Reading a nanobody's interface on a cyanobacterial CP12 domain, one change at a time

The surface covered by this binder is built from helices. It mixes acidic and basic side chains with glutamines, small alanines and an exposed tryptophan, so it offers charge, hydrogen bonding and shallow greasy patches side by side. It belongs to the CP12 domain-containing protein from Synechococcus elongatus, and the sequence shown may be only one domain of it. CP12 proteins are best known as small regulators of carbon fixation. The binder is a nanobody, which reaches the target with three loops, CDR1, CDR2 and CDR3. Every structure and every verdict on binding below was computed by a prediction model, not measured in a laboratory.

Target sequence: MTLTLQDRITEARSEAHQTCATFGKDDPQCRVAWDILEELQAEAAHHPEKTLREKAYRNYCDEFPNADECRMYDV
Starting nanobody: EVQLQASGGGLVQAGGSLRLSCAASRSDLSYYGIGWYRQAPGKQRELVASILSSGRTYYPDSVKGRFAISRDNAENTVYLQMNSLKPEDTAVYYCNTVEGAIDGFWGQGTQVTVSS

Co-folded model of the target and the binder:
Amino acid sequence: MTLTLQDRITEARSEAHQTCATFGKDDPQCRVAWDILEELQAEAAHHPEKTLREKAYRNYCDEFPNADECRMYDV
Amino acid sequence: EVQLQASGGGLVQAGGSLRLSCAASRSDLSYYGIGWYRQAPGKQRELVASILSSGRTYYPDSVKGRFAISRDNAENTVYLQMNSLKPEDTAVYYCNTVEGAIDGFWGQGTQVTVSS
């Protein structure tokens, strides 16, 4: 069920585009959506290795859900 | 899918400058974080500059102070100004979205050659 960073960026971009087109650039909904998009882009730019490992980990655990390394995250 | 075209490369003497361009024909780049990357023969591709949709920029130490990335949303183009060029800057330079680079989508690059 966990989205990759790239999936989250794609969703955040779509939300920013829609809210800013619908409500205008000065509306709080547009500004919040834009801020979320920028923060996700910053993570992708600074931590590409973490993002690739996270994606590979999700794909592996989707295929082998009972593997030891596929336990739920401690949160 | 974002289609990006890198251009502006060429041959320049050490200490010289070049400005590279990254243009999109179909996507509004104002919603994208863009990075410039380079790959020399036999080496791995490396990030040399990035600019987020907000205009925030990042550089590795190897080029900080010499390279400047900028965005012109009216022209839908991202630029890389390269100053004080060194022979070790010789590489093919690519631009990509920050997520596209992670996913492995690469277009054509532009050759930069710095002679001594």
């Amino acid at each position: 069920m966990t989205l990759t960073l790239q999936d989250r960026i794609t969703e955040a971009r779509s939300e920013a585009h829609q809210t800013c087109a619908t409500f205008g650039k000065d509306d709080p909904q547009c500004r919040v959506a834009w801020d979320i998009l920028e923060e996700l882009q910053a993570e992708a730019a600074h931590h590409p290795e973490k993002t690739l490992r996270e994606k590979a980990y999700r794909n592996y655990c989707d295929e082998f859900p009972n593997a030891d390394e596929c336990r739920m995250y401690d949160v | 899918e974002v289609q990006l075209q890198a251009s502006g490369g060429g041959l320049v003497q050490a200490g010289g400058s070049l400005r590279l361009s990254c243009a999109a024909s179909r996507s509004d780049l104002s919603y994208y974080g863009i990075g410039w990357y380079r790959q020399a023969p036999g080496k791995q591709r490396e990030l040399v500059a990035s600019i987020l949709s907000s205009g925030r920029t990042y550089y590795p130490d190897s080029v900080k102070g010499r390279f400047a990335i900028s965005r012109d949303n009216a022209e839908n183009t991202v630029y890389l100004q390269m100053n004080s060029l060194k022979p070790e800057d010789t590489a093919v330079y690519y631009c990509n979205t920050v997520e596209g680079a992670i996913d492995g989508f690469w277009g054509q690059g532009t050759q930069v050659t710095v002679s001594s």

Residues are counted straight along each chain, not by an antibody numbering scheme. In the starting model, CDR1 placed the binder's Y31 against the target's R13, H17 and W34, while its backbone hydrogen-bonded to R13 and Q41. In CDR2, S53 and S54 met W34, Q41 and E38, and Y58 lay on H46. In CDR3, V98 and I102 covered the alanine patch and its surroundings, E99 formed a salt bridge with R13, and D103 formed one with K55. Each mutant below was built on the current lead, the best design up to that point.

The first mutant, Y31->N/Y58->T, was strongly disfavored by the calculation. It replaced two aromatic side chains, one over R13, H17 and W34 and the other over H46, with smaller polar ones. The model could not place the mutant reliably, so there are no new contacts to read. Loss of aromatic surface at both sites is a plausible reason, but the pair does not show which change mattered more. The starting design remained the current lead.

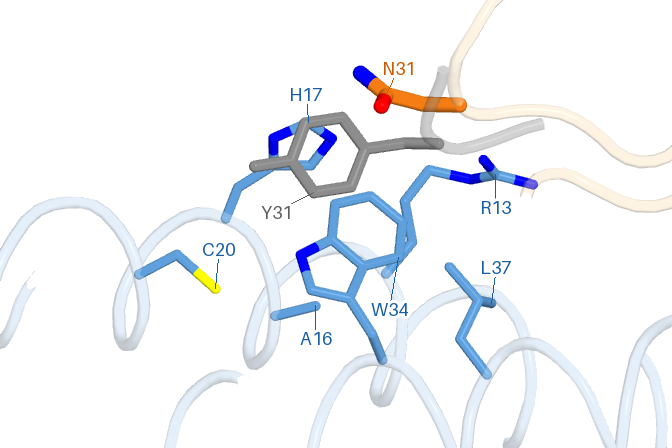
Y31->N in CDR1, with the old side chain in gray, the new one in orange and target residues including R13, H17 and W34 in blue. Here and below, any dashes link polar atoms that lie close in one sampled model; the discussion ignores those that don't recur across predictions.

Next came R56->I in CDR2, and the calculation strongly disfavored it too. R56 sat at the edge of the interface, with only a slight contact to the target's A42. Isoleucine swaps a long, charged side chain for a greasy one, and the predicted complex lost its reliable arrangement. So small a contact does not explain so large a drop, and the cause stays open. The lead did not change.

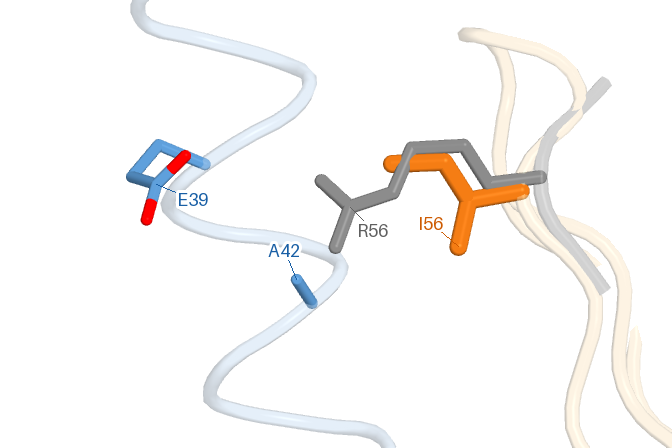
R56->I laid onto the earlier design's pose, near E39 and A42 of the target.

The mutant G33->L/S53->G put a greasy side chain into CDR1 and removed a small polar one from CDR2. The calculation favored it, and both changes were carried forward. G33 had barely met Q41, whereas L33 lay against Q41 and A45. S53 had touched W34 and hydrogen-bonded to Q41; G53 gave that up, and its backbone hydrogen-bonded to E38 instead. L52 also left Q41 and A42. The new greasy contact with A45 may have outweighed these losses, though the two changes were not separated.

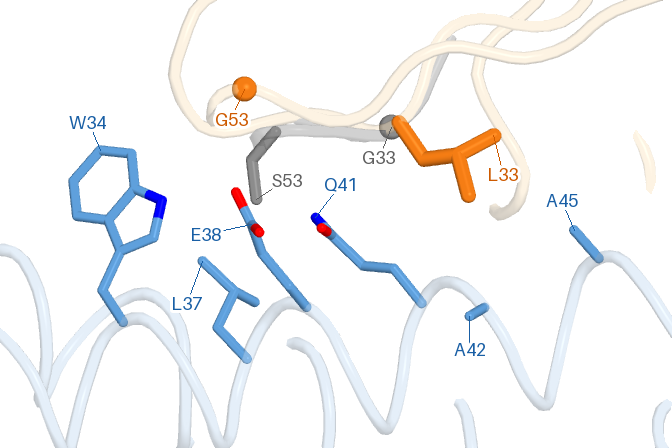
G33->L and S53->G beside W34, E38, Q41 and A45 of the target.

On this new lead, Y31->D/E99->I was disfavored. Y31 was then touching R13, A16, H17 and W34, and E99 held its salt bridge with R13. An acidic residue at 31 might seem a good partner for R13, but the same mutant gave up the acid at 99, and isoleucine cannot form a salt bridge. That loss probably hurt, but the two changes cannot be told apart, and the model offered no dependable contacts for either. The lead stood.

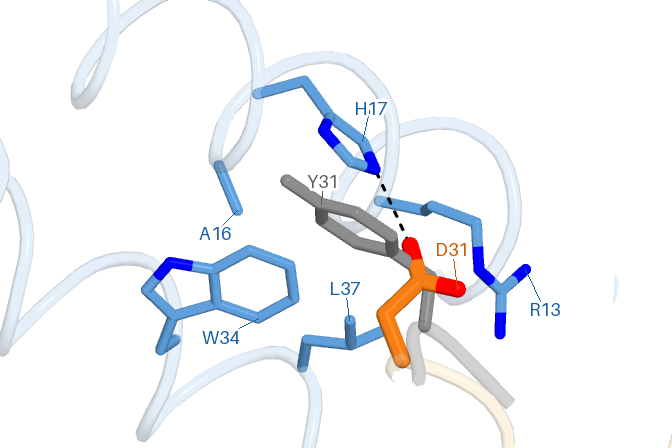
Y31->D in CDR1, near R13, A16, H17 and W34 of the target.

In CDR2, the mutant L52->N/S54->T fared much worse, strongly disfavored by the calculation. In the current lead both residues met the target's E38, L52 by contact and S54 by hydrogen bonds that included one from its backbone. Asparagine is polar where leucine was greasy, while threonine keeps serine's hydroxyl and adds a little bulk. The larger shift in character was at 52, which makes it the likelier culprit, but no mutant tested it alone, and the predicted interface was too uncertain to interpret. Neither change was kept.

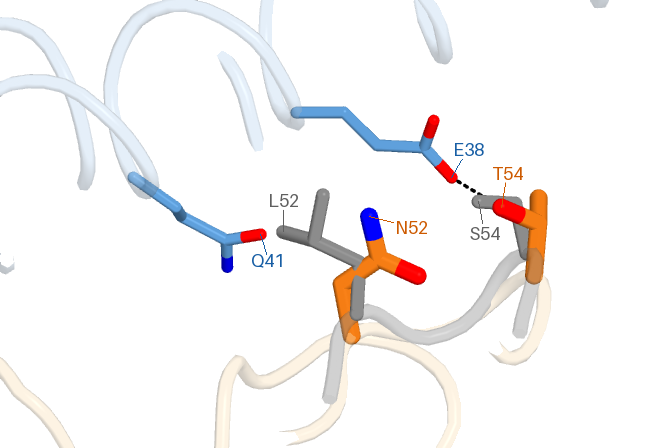
L52->N and S54->T near E38 and Q41 of the target.

The change Y32->F removed a single hydroxyl from a CDR1 tyrosine, and the calculation was indifferent to it. Y32 lay against R13, and F32 did the same. I102, over in CDR3, lost its contact with Q6, with no clear cost. The ring, rather than the hydroxyl, seems to be what matters here. With no gain to show, the mutant was set aside and Y32 stayed.

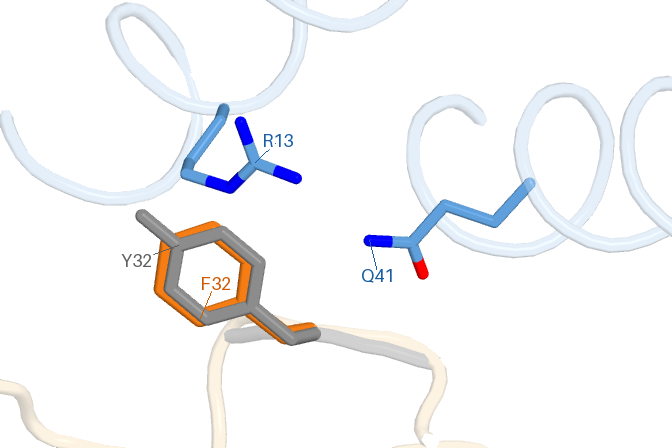
Y32->F beside R13 and Q41 of the target.

With V98->L, a greasy CDR3 side chain grew slightly larger, and the verdict was again neutral. V98 touched A44 and A45; L98 kept A44 but lost A45, while L52 regained a contact with Q41. One greasy residue had replaced another, and the small gains and losses appear to have balanced. The current lead kept its valine.

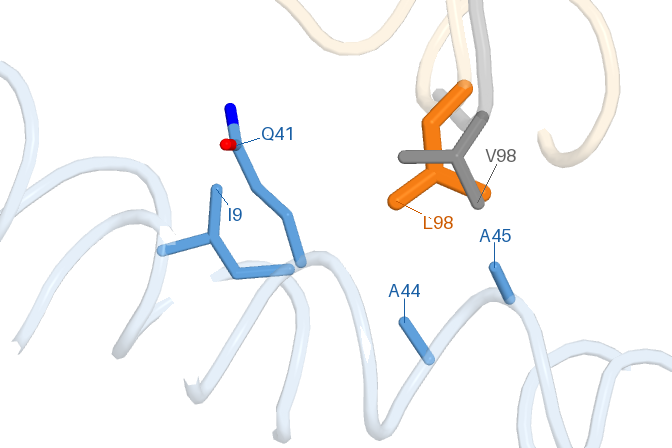
V98->L near I9, Q41, A44 and A45 of the target.

The mutant L33->V trimmed the leucine that had entered CDR1 earlier, and it was strongly disfavored. L33 lay against Q41 and A45. Valine is just as greasy but shorter, so it may not fill the same space; the model no longer settled on a dependable arrangement that could confirm this. Leucine stayed at 33.

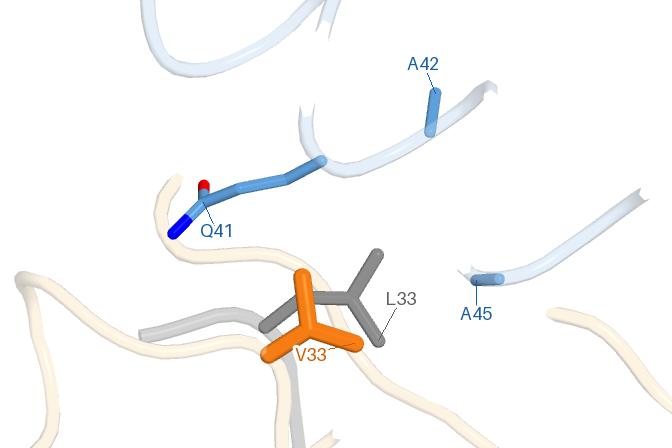
L33->V near Q41, A42 and A45 of the target.

Y31->L/V98->L, a double change to greasy leucine, was disfavored by the calculation. L31 kept the backbone hydrogen bonds to R13 and Q41 and still touched R13 and W34, but it lost A16 and H17. L98 made only faint contacts with Q6, I9 and A44. Elsewhere, D103 lost its hydrogen bond to Q6, although L52 and Y58 picked up new neighbors. Since V98->L alone had been neutral, the leucine at 31 is the likelier problem, perhaps because it offers R13 nothing polar or aromatic. The lead was unchanged.

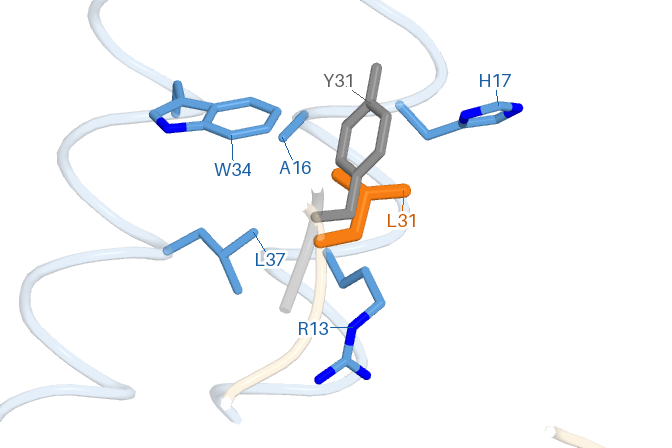
Y31->L near R13, A16, H17 and W34 of the target.

At the neighboring position, Y32->I met a strongly unfavorable verdict. Isoleucine is greasy, as phenylalanine is, but it has no ring. Phenylalanine had been tolerated here, so the loss of the flat aromatic surface against R13 is a reasonable explanation. The model could not position this mutant with any assurance, and Y32 was retained.

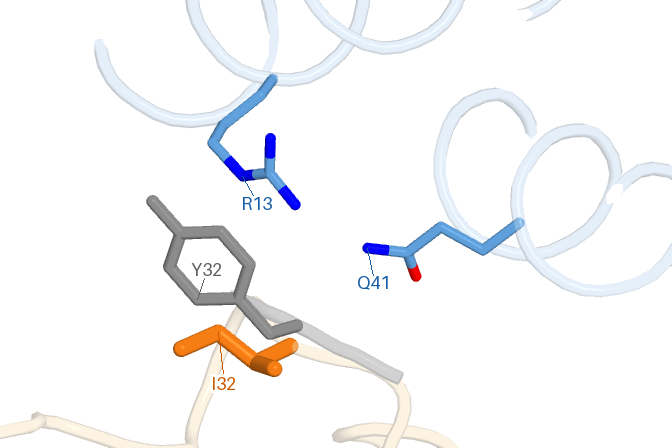
Y32->I beside R13 and Q41 of the target.

The mutant L52->K/I102->D placed a charge in CDR2 and another in CDR3, and the calculation strongly disfavored it. L52 had rested on E38, and I102 on Q6 and T51. Lysine's positive charge could in principle suit E38, but aspartate puts a negative charge where a greasy side chain had been. Either loss of greasy surface could be to blame, and no trustworthy contacts were left to separate them. Both original residues stayed.

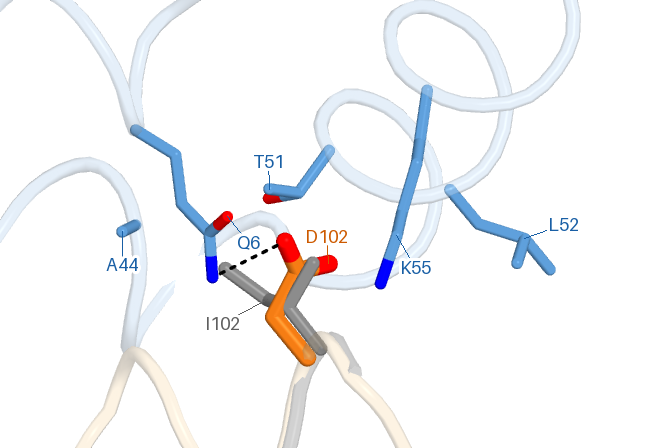
I102->D near Q6, A44, T51, L52 and K55 of the target.

Y31->S shrank the CDR1 tyrosine to a small polar residue, and the calculation favored it. S31 lost the contacts with A16 and H17 but kept R13 and W34, along with both backbone hydrogen bonds, and it added a hydrogen bond to R13. A small side chain that can hydrogen-bond to R13 seems to suit this spot better than a large ring. Asparagine and aspartate, also polar, had been tried here only alongside second changes, so they do not contradict this. S31 joined the current lead.

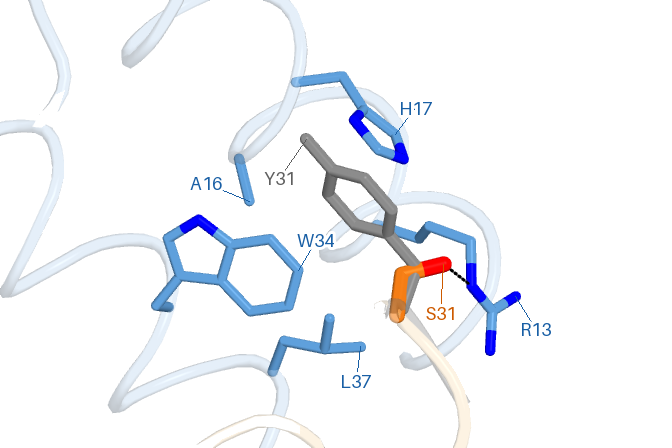
Y31->S near R13, A16, H17 and W34 of the target.

In CDR2, S54->R exchanged a short side chain for a long, positively charged one. It was favored by the calculation and became part of the current lead. S54 had hydrogen-bonded to E38 alone. R54 kept the backbone hydrogen bond to E38, formed salt bridges with both D35 and E38, and lay against W34. A positive charge facing two acidic residues is the simplest explanation.

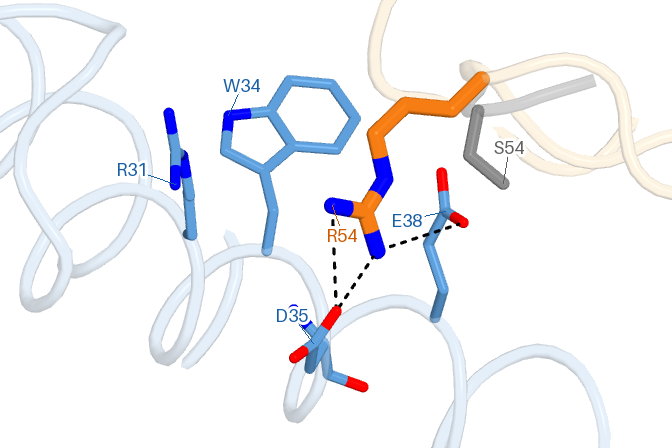
S54->R near R31, W34, D35 and E38 of the target.

Y32->S/L33->Q made two adjacent CDR1 residues more polar, and the calculation came down strongly against it. S32 barely met R13 and Q41, where the tyrosine had made firm contact with R13. Q33 still touched Q41 but lost A45. The mutant thus gave up a ring and a greasy side chain together, and either loss, or both, could account for the drop. The lead kept Y32 and L33.

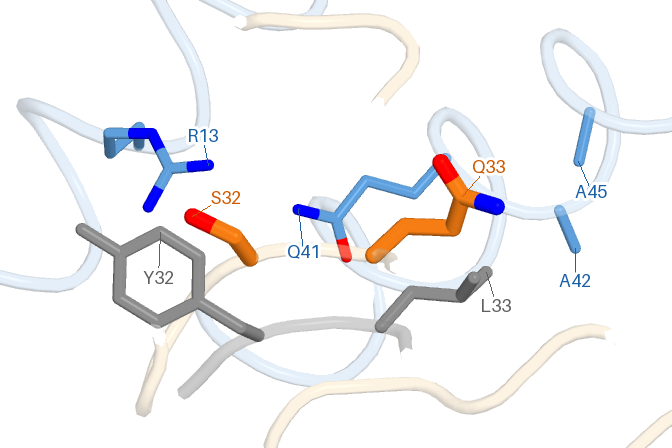
Y32->S and L33->Q near R13, Q41, A42 and A45 of the target.

With G53->V, a side chain returned to the CDR2 glycine, this time a greasy, branched one. The calculation strongly disfavored it. V53 kept the backbone hydrogen bond to E38 and even touched W34, but R54 lost its own contact with W34. The added bulk may have crowded the arginine next door. An extra contact, then, did not mean a better predicted interface, and glycine stayed.

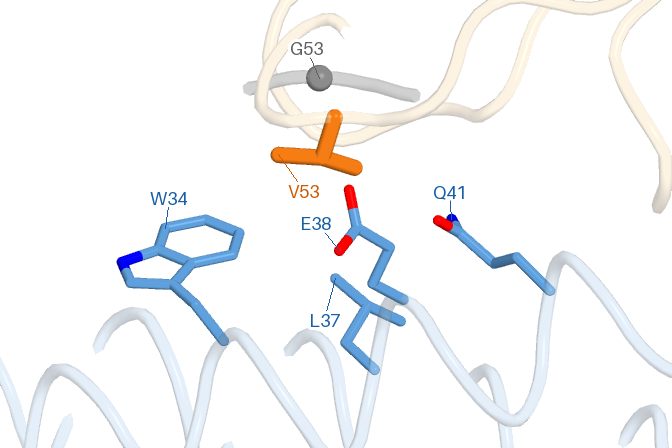
G53->V near W34, L37, E38 and Q41 of the target.

The mutant Y32->W/V98->M enlarged one residue in CDR1 and one in CDR3, and it was disfavored. W32 still lay against R13, as the tyrosine had. M98 kept A45 but lost A44, while L52 gained Q41. The contacts changed too little to explain the result; the extra size at either position may have been awkward, but the pair does not say which. The current lead held.

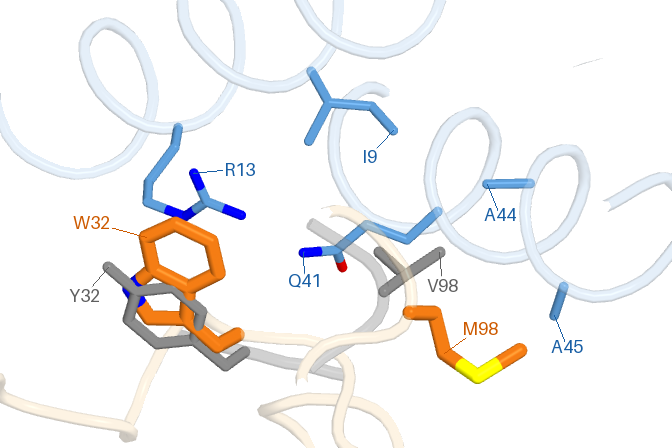
Y32->W and V98->M near R13, Q41, A44 and A45 of the target.

R54->S/V98->P took the CDR2 arginine back to serine and put a rigid proline in CDR3. The calculation strongly disfavored the pair. S54 touched only E38, without the salt bridges to D35 and E38. P98 left A44 and A45 for T51, and the whole binder shifted on the target, so that G53 lost its backbone hydrogen bond to E38. Losing the arginine's charge fits the drop, but proline may have contributed as much. Neither change was adopted.

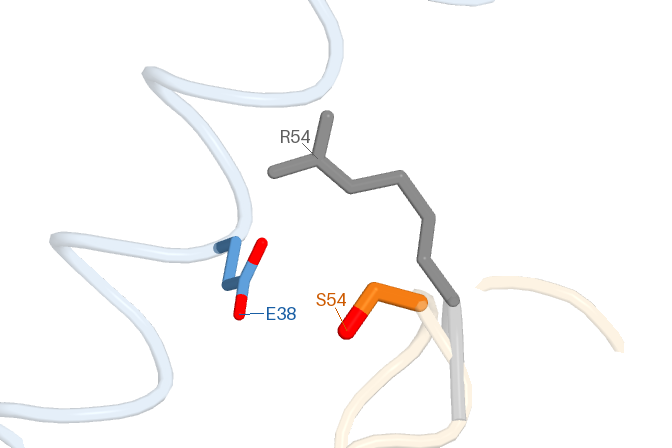
R54->S near E38 of the target, with the old binder laid onto the new pose.

The best design overall was therefore the lead carrying Y31->S, G33->L, S53->G and S54->R. The calculation strongly favored it over the starting nanobody, though the model was only moderately confident in its interface.

Final nanobody: EVQLQASGGGLVQAGGSLRLSCAASRSDLSSYLIGWYRQAPGKQRELVASILGRGRTYYPDSVKGRFAISRDNAENTVYLQMNSLKPEDTAVYYCNTVEGAIDGFWGQGTQVTVSS

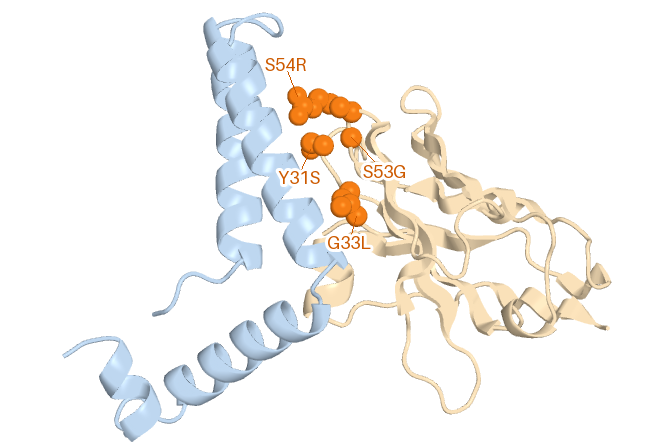
The whole final complex, with the target in pale blue, the binder in pale orange and the side chains that differ from the start as orange spheres.

What this target wants, as far as the predictions show, is a binder that matches each part of its mixed surface. Near R13, they favor a small polar residue at 31, with serine the best tried, and an aromatic ring at 32, where tyrosine and phenylalanine scored alike. Tryptophan at 32 was tested only with a second change, so its place is uncertain. At 33, leucine is favored against Q41 and A45, and the shorter valine is not.

In CDR2, the predictions favor arginine at 54, facing D35 and E38, beside a glycine at 53; bulk at 53 is best avoided. Keeping leucine at 52 looks prudent, although its replacements were tried only in pairs. R56 is also worth keeping, for reasons the contacts do not reveal.

In CDR3, a modest greasy residue suits position 98 beside the alanines, with valine and leucine about equal. E99 and D103 pair with R13 and K55, so their acidic side chains make sense, but E99 was changed only together with Y31, and D103 was never changed. I102 likewise seems best left greasy. Y58, over H46, was also tested only in a pair. Above all, the predictions warn against judging a change by the number of neighbors it touches: the better guide is whether its size, charge and polarity suit the target residues it faces.